# Minibinder variants against a zinc resistance-associated protein homolog

The target is the zinc resistance-associated protein homolog from Nitratidesulfovibrio vulgaris.

Target sequence: RGHGNYHGQGQMMGQAYEALTPEKQAKFDSLIDAFNTKVTPLRDKLWAKHTELNALSSNPNTKPEDIRKLTDEITALRTQYRTEAANLDASMQKEVGIKTHFATMGHRGMGGMGGGCGMMGGKGGMGSGMMQMHDGEGPHRGQNM

Starting binder sequence: PPPGVLSPEQLQEQEEAQQRSQFRQILEEIVALAAGKRSPAGIRRLRERVAREVEPRNPELGELFTEMLRYVRKGSVSQVLYLKISVDEILN

This is the structural model for those sequences.
């Protein structure tokens, strides 16, 4: 099991981090911490809204306007997340000198239900009915999850 | 499947959503351990839970959690938080 895609990716970033000066390492640390702090509530809300969307999709009495409102809210949260991820990528390049792809990572891996949101039925399991796994992602369908 | 009735596939997807919620709770416990008291017993309990509850269902995620716990033991909070981004991608 030790040679999965993650294992190679994690080792490469670990090596890049270790090669940084202590000052760059501190900046890396600060940027990661700030990003996670900012996006945690966004992820929590996205998780809750995907759960709600699944429930509404199962209810024959659901009004189309309730689905539209929920998907609009999901889209707005995804946009906020992408903005923060893009800011992180820019700051990593400018302040630390490493290239990261956080803004496209979420877009690439998060097909999601309905509007390509969430991980239900996503690519591999993570879907991409409409939103397929793009480059390099492993399968995450029920067999592997 | 009829529109008003959950298909077997829809029921399985609900189970998978519950599983992702469980994995997210494990993620939050790992992060809390890294940010707070890094007890050897806490690390051991989470490692055993990952091996029992995560690795059989999602080996890639199991490897990520295991690596995060290794960094918790080393005291490298930043690497734990970096790996958390990848885990969040898998879970969201």
């Amino acid at each position: 099991r030790g040679h999965g895609n993650y294992h190679g990716q994690g080792q490469m970033m670990g090596q890049a981090y270790e090669a940084l000066t202590p000052e760059k390492q501190a900046k890396f640390d600060s940027l990661i911490d700030a990003f996670n702090t900012k996006v945690t509530p966004l992820r929590d809300k996205l998780w809750a809204k995907h759960t709600e969307l699944n429930a509404l999709s199962s209810n024959p009495n659901t009004k189309p306007e309730d689905i539209r409102k929920l998907t609009d809210e999901i889209t707005a949260l995804r946009t906020q997340y992408r903005t923060e991820a893009a800011n992180l990528d820019a700051s990593m390049q400018k302040e630390v000198g490493i290239k990261t792809h956080f803004a496209t990572m979420g877009h690439r891996g998060m097909g999601g239900m309905g509007g390509g949101c969430g991980m239900m039925g996503g690519k591999g399991g993570m879907g991409s009915g409409m939103m397929q796994m793009h480059d390099g992602e492993g399968p995450h369908r029920g067999q592997n999850m | 499947p009829p529109p008003g009735v959950l298909s077997p596939e829809q029921l399985q997807e609900q189970e998978e959503a519950q599983q992702r919620s469980q994995f997210r709770q494990i993620l939050e416990e790992i992060v809390a351990l890294a940010a707070g008291k890094r007890s050897p017993a806490g690390i051991r309990r989470l490692r055993e839970r990952v091996a029992r509850e995560v690795e059989p269902r999602n080996p890639e995620l199991g490897e990520l959690f295991t690596e995060m716990l290794r960094y918790v033991r080393k005291g490298s909070v930043s690497q734990v938080l970096y790996l958390k981004i990848s885990v969040d991608e898998i879970l969201n």

Every structure and every change in binding described here is a computed prediction, not a measurement.

## Design 1: p.Glu63Gln

Problem: The starting binder is the current lead, and it has no reliable placement on the target, so the partners of its helix 3 residue Glu63 are unknown. Is the p.Glu63Gln variant predicted to be a stronger binder?

Solution: No, weaker. The amide removes a negative charge, but the placement remains uncertain and no contact explains the decline.

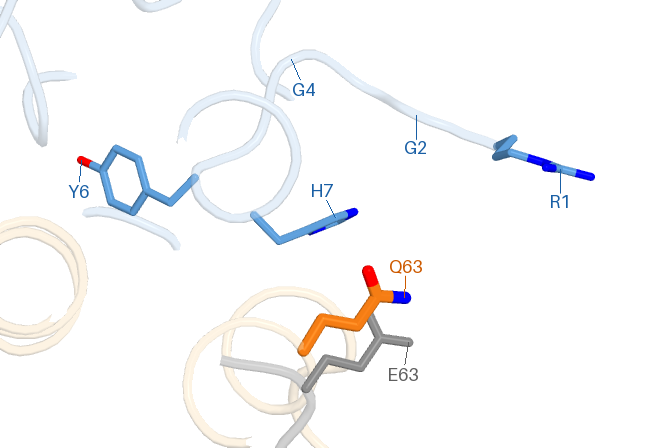
The p.Glu63Gln site, with the old side chain in gray, the new one in orange and target residues, including Arg1, Tyr6 and His7, in blue. Throughout, dashed lines are the polar contacts of just the one model drawn; some don't hold up in repeat predictions, and the text doesn't count them.

## Design 2: p.Glu67Ile

Problem: Binder Glu67, also in helix 3, likewise has no assignable partners. Is p.Glu67Ile expected to increase affinity for the target?

Solution: No; a decrease is expected. A branched hydrocarbon replaces the acid, but without a trustworthy complex the cause stays open.

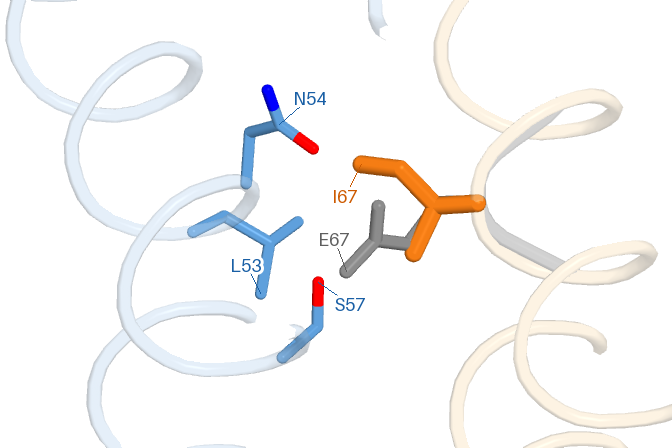
The p.Glu67Ile site with target Leu53, Asn54 and Ser57, the old binder superimposed on the new pose.

## Design 3: p.Ile85Met

Problem: Binder Ile85 sits in helix 4, its contacts undefined. Could p.Ile85Met boost predicted binding?

Solution: No, it likely reduces binding. Methionine is also hydrophobic, though more flexible, and the model is too uncertain to show why it fares worse.

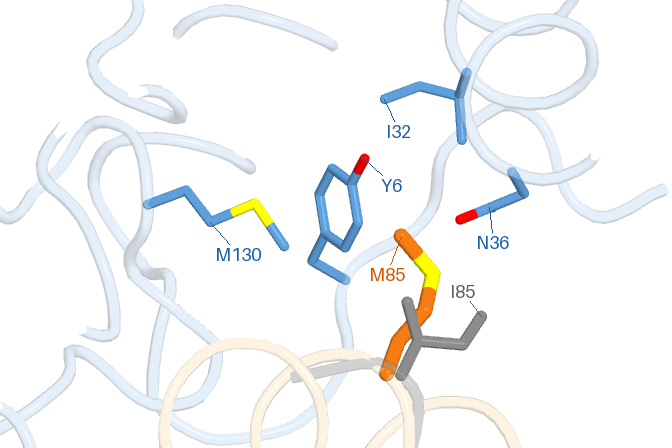
The p.Ile85Met site with target Tyr6, Ile32, Asn36 and Met130, the old binder superimposed on the new pose.

## Design 4: p.Glu63His

Problem: The current lead is still the starting binder, with no known partners for its Glu63. Is the p.Glu63His variant predicted to bind more strongly?

Solution: No, more weakly. Histidine, like glutamine, gives up the negative charge. That charge may matter, although neither variant docks reliably enough to tell.

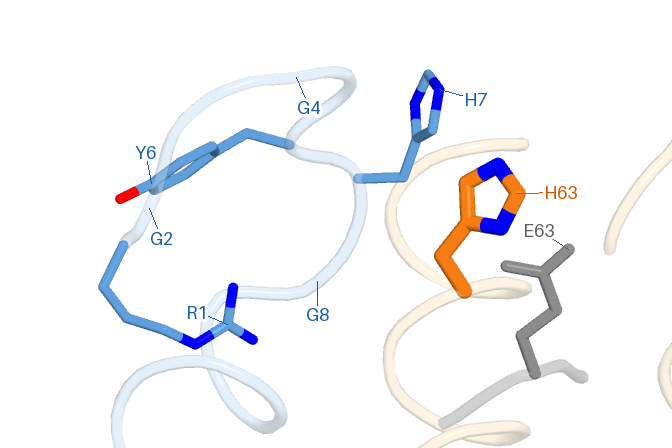
The p.Glu63His site with target Arg1, Tyr6, His7 and Gly8.

## Design 5: p.Ser76Arg

Problem: Binder Ser76 lies in the loop between helices 3 and 4, with no established contacts. Is p.Ser76Arg expected to increase affinity?

Solution: Yes, a large increase is expected, and this becomes the current lead. Arg76 forms a salt bridge with target Glu18. Its long, positive side chain plausibly helps settle the binder by reaching an acid that serine cannot.

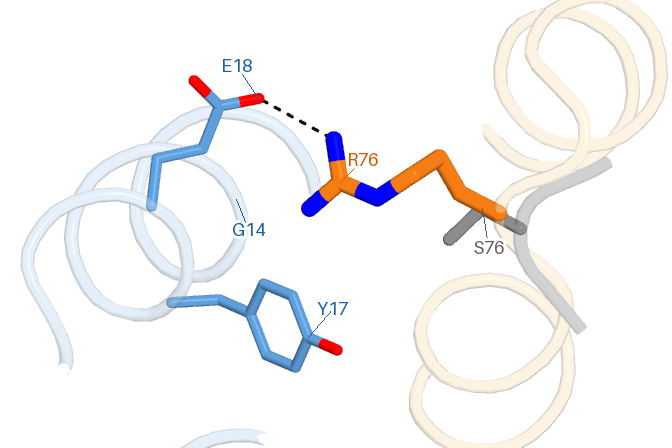
The p.Ser76Arg site with target Gly14, Tyr17 and Glu18.

## Design 6: p.Ser86Pro

Problem: Ser86, in binder helix 4, rests against target Tyr6 and Met105 and hydrogen-bonds to target Gln9. Could p.Ser86Pro boost predicted binding?

Solution: Yes, it likely boosts binding greatly, and the mutation is carried forward. Pro86 nestles against target Gln9, Met13 and Met105. The binder shifts, and its Glu63 gains hydrogen bonds to the backbone of target Gln9 and Gly10, while those from binder Tyr71 to target Gly10 and binder Ser78 to target Asp29 disappear. Proline often strains a helix, but here its nonpolar ring may suit the methionines, or the repositioning may supply the benefit.

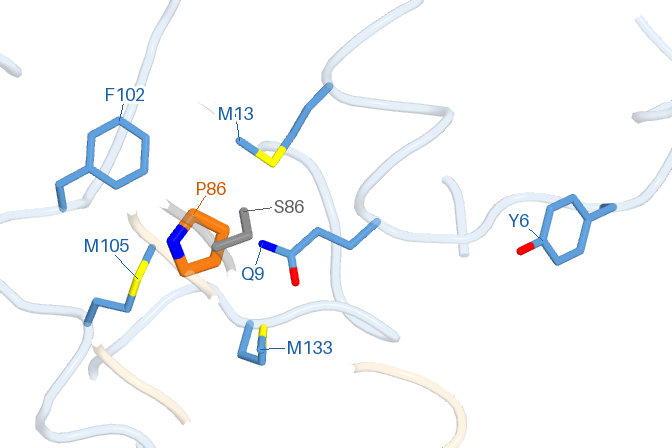
The p.Ser86Pro site with target Tyr6, Gln9, Met13 and Met105.

## Design 7: p.Ala17Phe + p.Tyr71Phe

Problem: Ala17 in binder helix 1 grazes target Asn54, and Tyr71 in binder helix 3 hydrogen-bonds to target Glu18. Is the p.Ala17Phe + p.Tyr71Phe variant predicted to be a stronger binder than the current lead?

Solution: Yes, stronger, and both mutations join the current lead. Phe17 lies against target Trp47, His50, Thr51 and Asn54, whereas Phe71 has no lasting target contact. The binder moves, bringing its Leu6 to target Ser58, its Ser21 to target Trp47 and its Gln79 to target Asp29. The Phe17 ring probably covers surface that alanine leaves exposed, but neither mutation is tested alone.

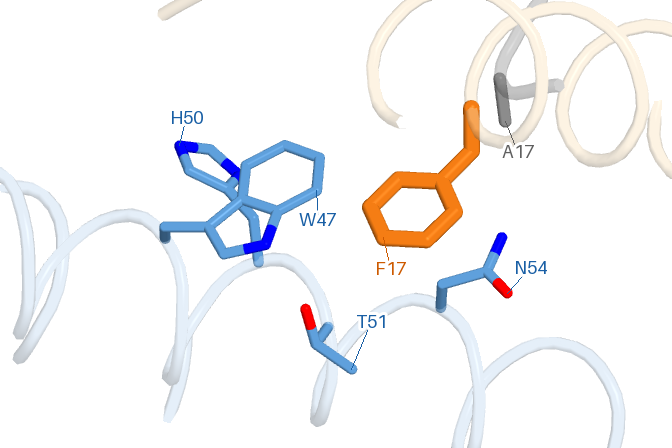
The p.Ala17Phe site with target Trp47, His50, Thr51 and Asn54.

## Design 8: p.Ile90Met + p.Leu91Trp

Problem: At the end of binder helix 4, Ile90 has no consistent target partner and Leu91 only brushes target Trp47. Is p.Ile90Met + p.Leu91Trp expected to increase affinity?

Solution: No; little change is expected, and the current lead stays. Met90 meets target Met119, and the Trp91 backbone hydrogen-bonds to target His50. Binder Phe17 loses that histidine and binder Leu6 leaves target Ser58, so gains and losses may cancel.

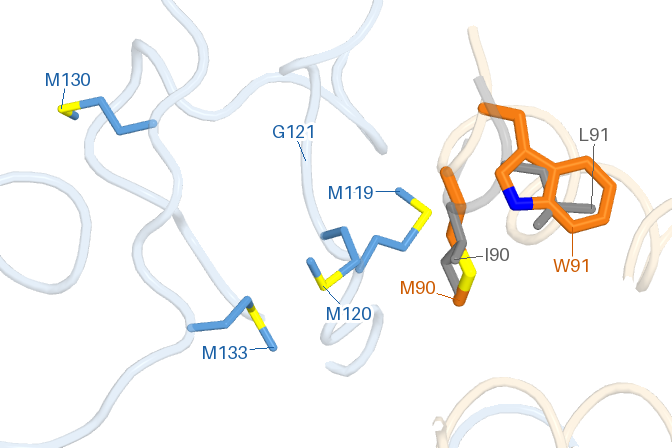
The p.Ile90Met + p.Leu91Trp sites with target Met119, Met120, Met130 and Met133.

## Design 9: p.Glu13Ala

Problem: Glu13 in binder helix 1 makes no persistent contact with the target. Could p.Glu13Ala boost predicted binding?

Solution: No, binding likely stays level, and the mutation is not kept. Ala13 skims target Asn54. Binder Phe17 trades target Trp47 for Met120, and binder Asp88 loses its salt bridge to target Arg43, suggesting a rearrangement without net benefit.

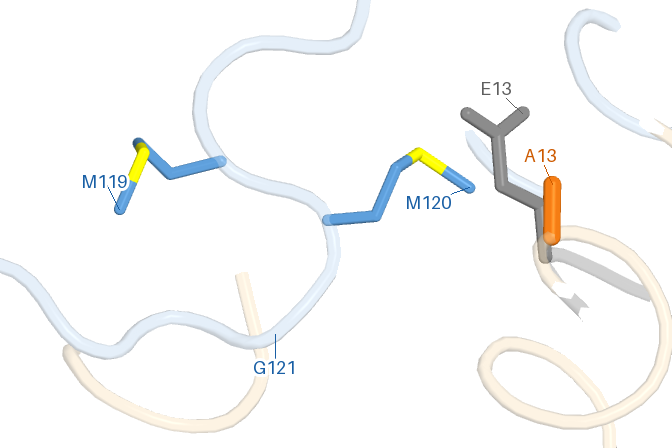
The p.Glu13Ala site with target Met119, Met120 and Gly121.

## Design 10: p.Glu13Met

Problem: The same unengaged binder Glu13 now receives a long, nonpolar side chain. Is the p.Glu13Met variant predicted to be a stronger binder?

Solution: No, about equivalent, so the current lead stands. The new methionine reaches target Ser57, but the links from binder Glu67 to target Gln11 and binder Asp88 to target Arg43 lapse. With glutamate, alanine and methionine performing alike, this position appears tolerant.

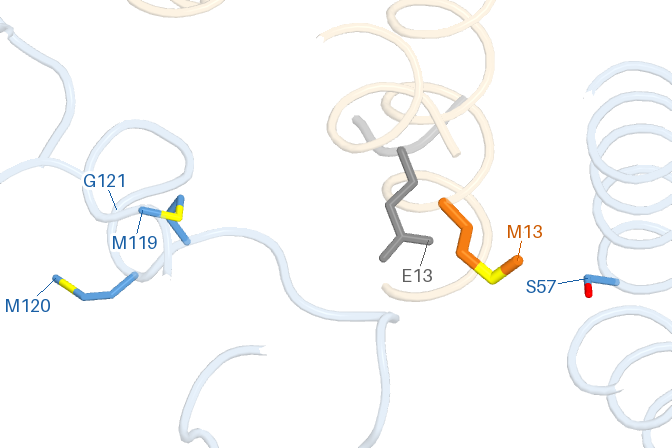
The p.Glu13Met site with target Ser57, Met119 and Met120.

## Design 11: p.Phe17Pro

Problem: Phe17 in binder helix 1 covers target Trp47, His50, Thr51 and Asn54. Is p.Phe17Pro expected to increase affinity?

Solution: No; a decrease is expected, and Phe17 stays. Pro17 retains just a glancing contact with target Asn54, and binder Leu6 loses target Ser58. The missing aromatic surface is a likely cause, consistent with alanine's similarly faint contact, though proline may also distort this helix.

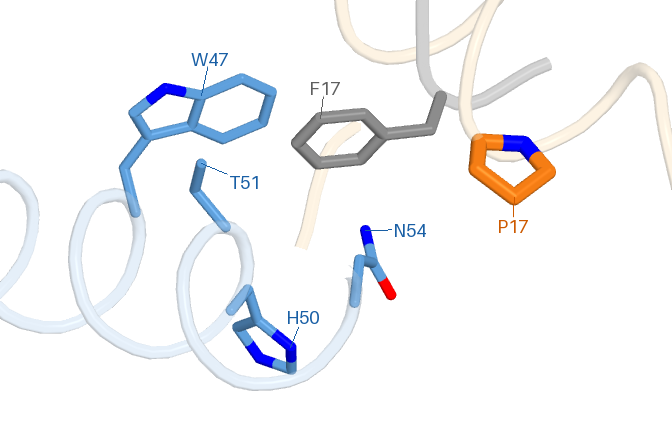
The p.Phe17Pro site with target Trp47, His50, Thr51 and Asn54.

## Design 12: p.Gln14Tyr + p.Glu63Asp

Problem: Gln14 in binder helix 1 hydrogen-bonds to target Ser58. Binder Glu63 lies against target Gly8 and Gly10 and hydrogen-bonds to the backbone of target Gln9, Gly10 and Gln11. Could p.Gln14Tyr + p.Glu63Asp boost predicted binding?

Solution: No, it likely reduces binding slightly, and neither mutation is kept. Tyr14 loses the hydrogen bond and merely grazes target Asn54 and Ser58. The shorter Asp63 preserves the backbone bonds but loses the packing against target Gly10. Either loss could contribute, as could the broken salt bridge between binder Asp88 and target Arg43.

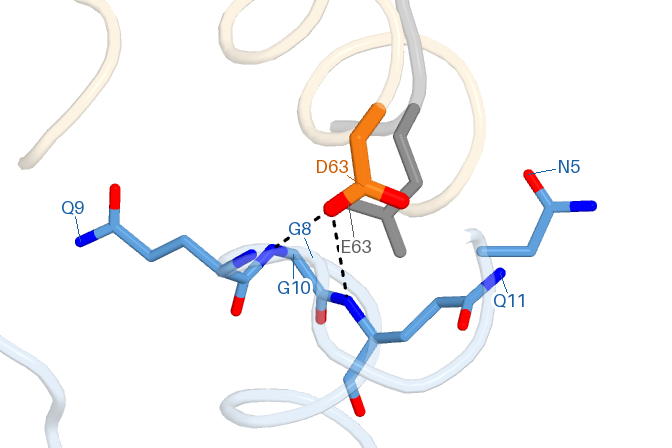
The p.Glu63Asp site with target Gly8, Gln9, Gly10 and Gln11.

## Design 13: p.Phe17Gln + p.Leu81Val

Problem: Binder Phe17 occupies the patch around target Trp47 and His50, while Leu81 in binder helix 4 leans on target Asn36. Is the p.Phe17Gln + p.Leu81Val variant predicted to be a stronger binder?

Solution: No, far weaker, so the current lead is unchanged. Gln17 finds no stable partner, and Val81 scarcely reaches target Ile32 and Asn36. The binder shifts, and its Ser21 and Arg24 leave target Trp47. Poorer packing on both helices probably explains the drop, though each mutation's share is unknown.

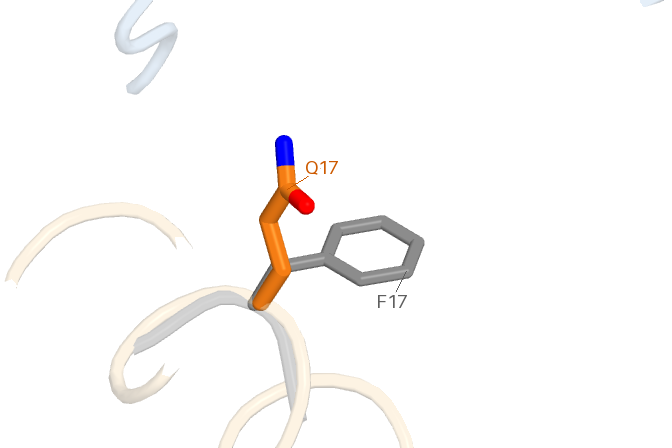
The p.Phe17Gln site, the old binder superimposed on the new pose, with no target residue near enough to draw.

## Design 14: p.Glu13Ala + p.Gln79Leu

Problem: Binder Glu13 lacks a regular partner, while Gln79 in binder helix 4 touches target Tyr17 and hydrogen-bonds to target Asp29. Is p.Glu13Ala + p.Gln79Leu expected to increase affinity?

Solution: No; essentially no change is expected, and the pair is not kept. Ala13 remains unengaged, and Leu79 sits against target Tyr17 and Phe28. The binder moves, and its Glu63 loses hydrogen bonds to target Gln9 and Gly10. Added hydrophobic contact may offset the lost polar bonds.

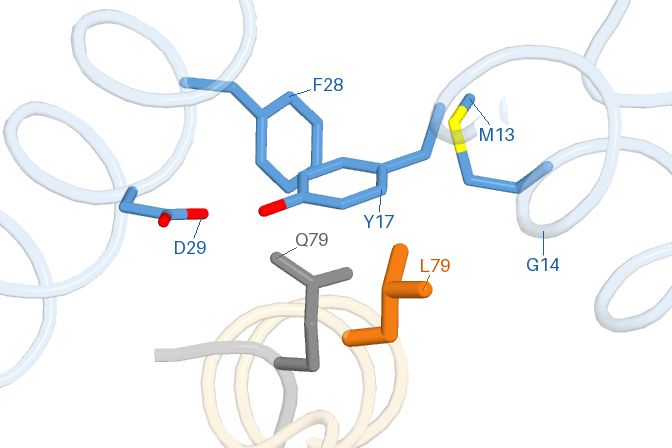
The p.Gln79Leu site with target Tyr17, Phe28 and Asp29.

## Design 15: p.Ile85Tyr + p.Asp88Asn

Problem: In binder helix 4, Ile85 fits against target Phe35 and Phe102, and Asp88 forms a salt bridge with target Arg43. Could p.Ile85Tyr + p.Asp88Asn boost predicted binding?

Solution: No, it likely reduces binding, and neither mutation is kept. Tyr85 retains both phenylalanines, adds target Val39 and Tyr81, and hydrogen-bonds to target Asn36. Asn88 still touches target Arg43, with a backbone hydrogen bond replacing the salt bridge. The binder shifts, breaking its Glu63 bonds to target Gln9 and Gly10. Extra bulk, lost charge or both may be responsible.

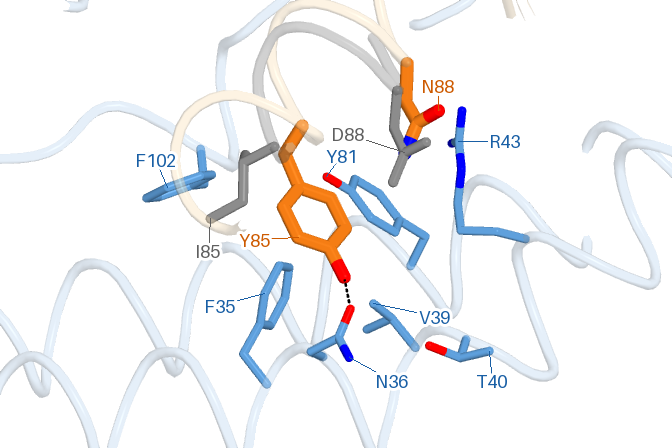
The p.Ile85Tyr + p.Asp88Asn sites with target Phe35, Asn36, Val39, Arg43, Tyr81 and Phe102.

## What the target wants from a binder

The best predicted binder is design 7, carrying p.Ala17Phe + p.Tyr71Phe + p.Ser76Arg + p.Ser86Pro. It ranks far above the start and has a confidently modelled interface.

Final binder sequence: PPPGVLSPEQLQEQEEFQQRSQFRQILEEIVALAAGKRSPAGIRRLRERVAREVEPRNPELGELFTEMLRFVRKGRVSQVLYLKIPVDEILN

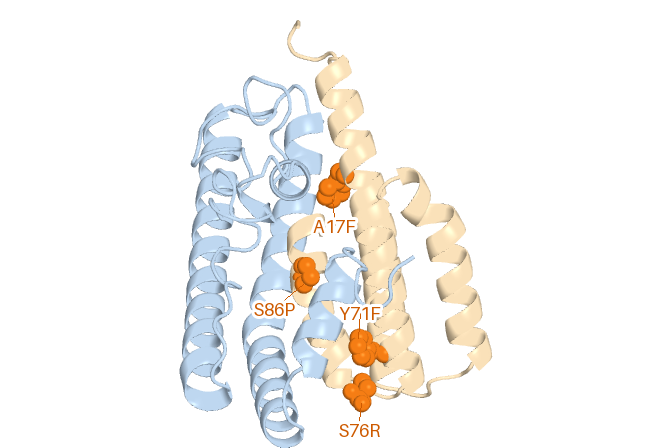
The whole final complex, with the target in pale blue, the binder in pale orange and side chains that differ from the start as orange spheres.

The predictions favor a hydrophobic face on binder helix 4. Its Tyr82 contacts target Met13, Phe28, Ile32 and Phe102, its Ile85 meets target Phe35 and Phe102, and its Pro86 lies against target Met13 and Met105. On helix 1, they favor an aromatic ring at position 17 for the patch around target Trp47 and His50.

Around these patches, they favor complementary polar groups: an acid at binder position 63 for the target backbone from Gln9 to Gln11, and probably another at 88 for target Arg43. Arginine is favored over serine at binder position 76, although its salt bridge to target Glu18 is not among the final contacts.

Binder position 13 tolerates varied side chains, and extra bulk at 90 and 91 brings no predicted gain. The predictions disfavor giving up the ring at 17, pairing Tyr85 with Asn88 and, at least in the starting binder, placing glutamine or histidine at 63, isoleucine at 67 or methionine at 85.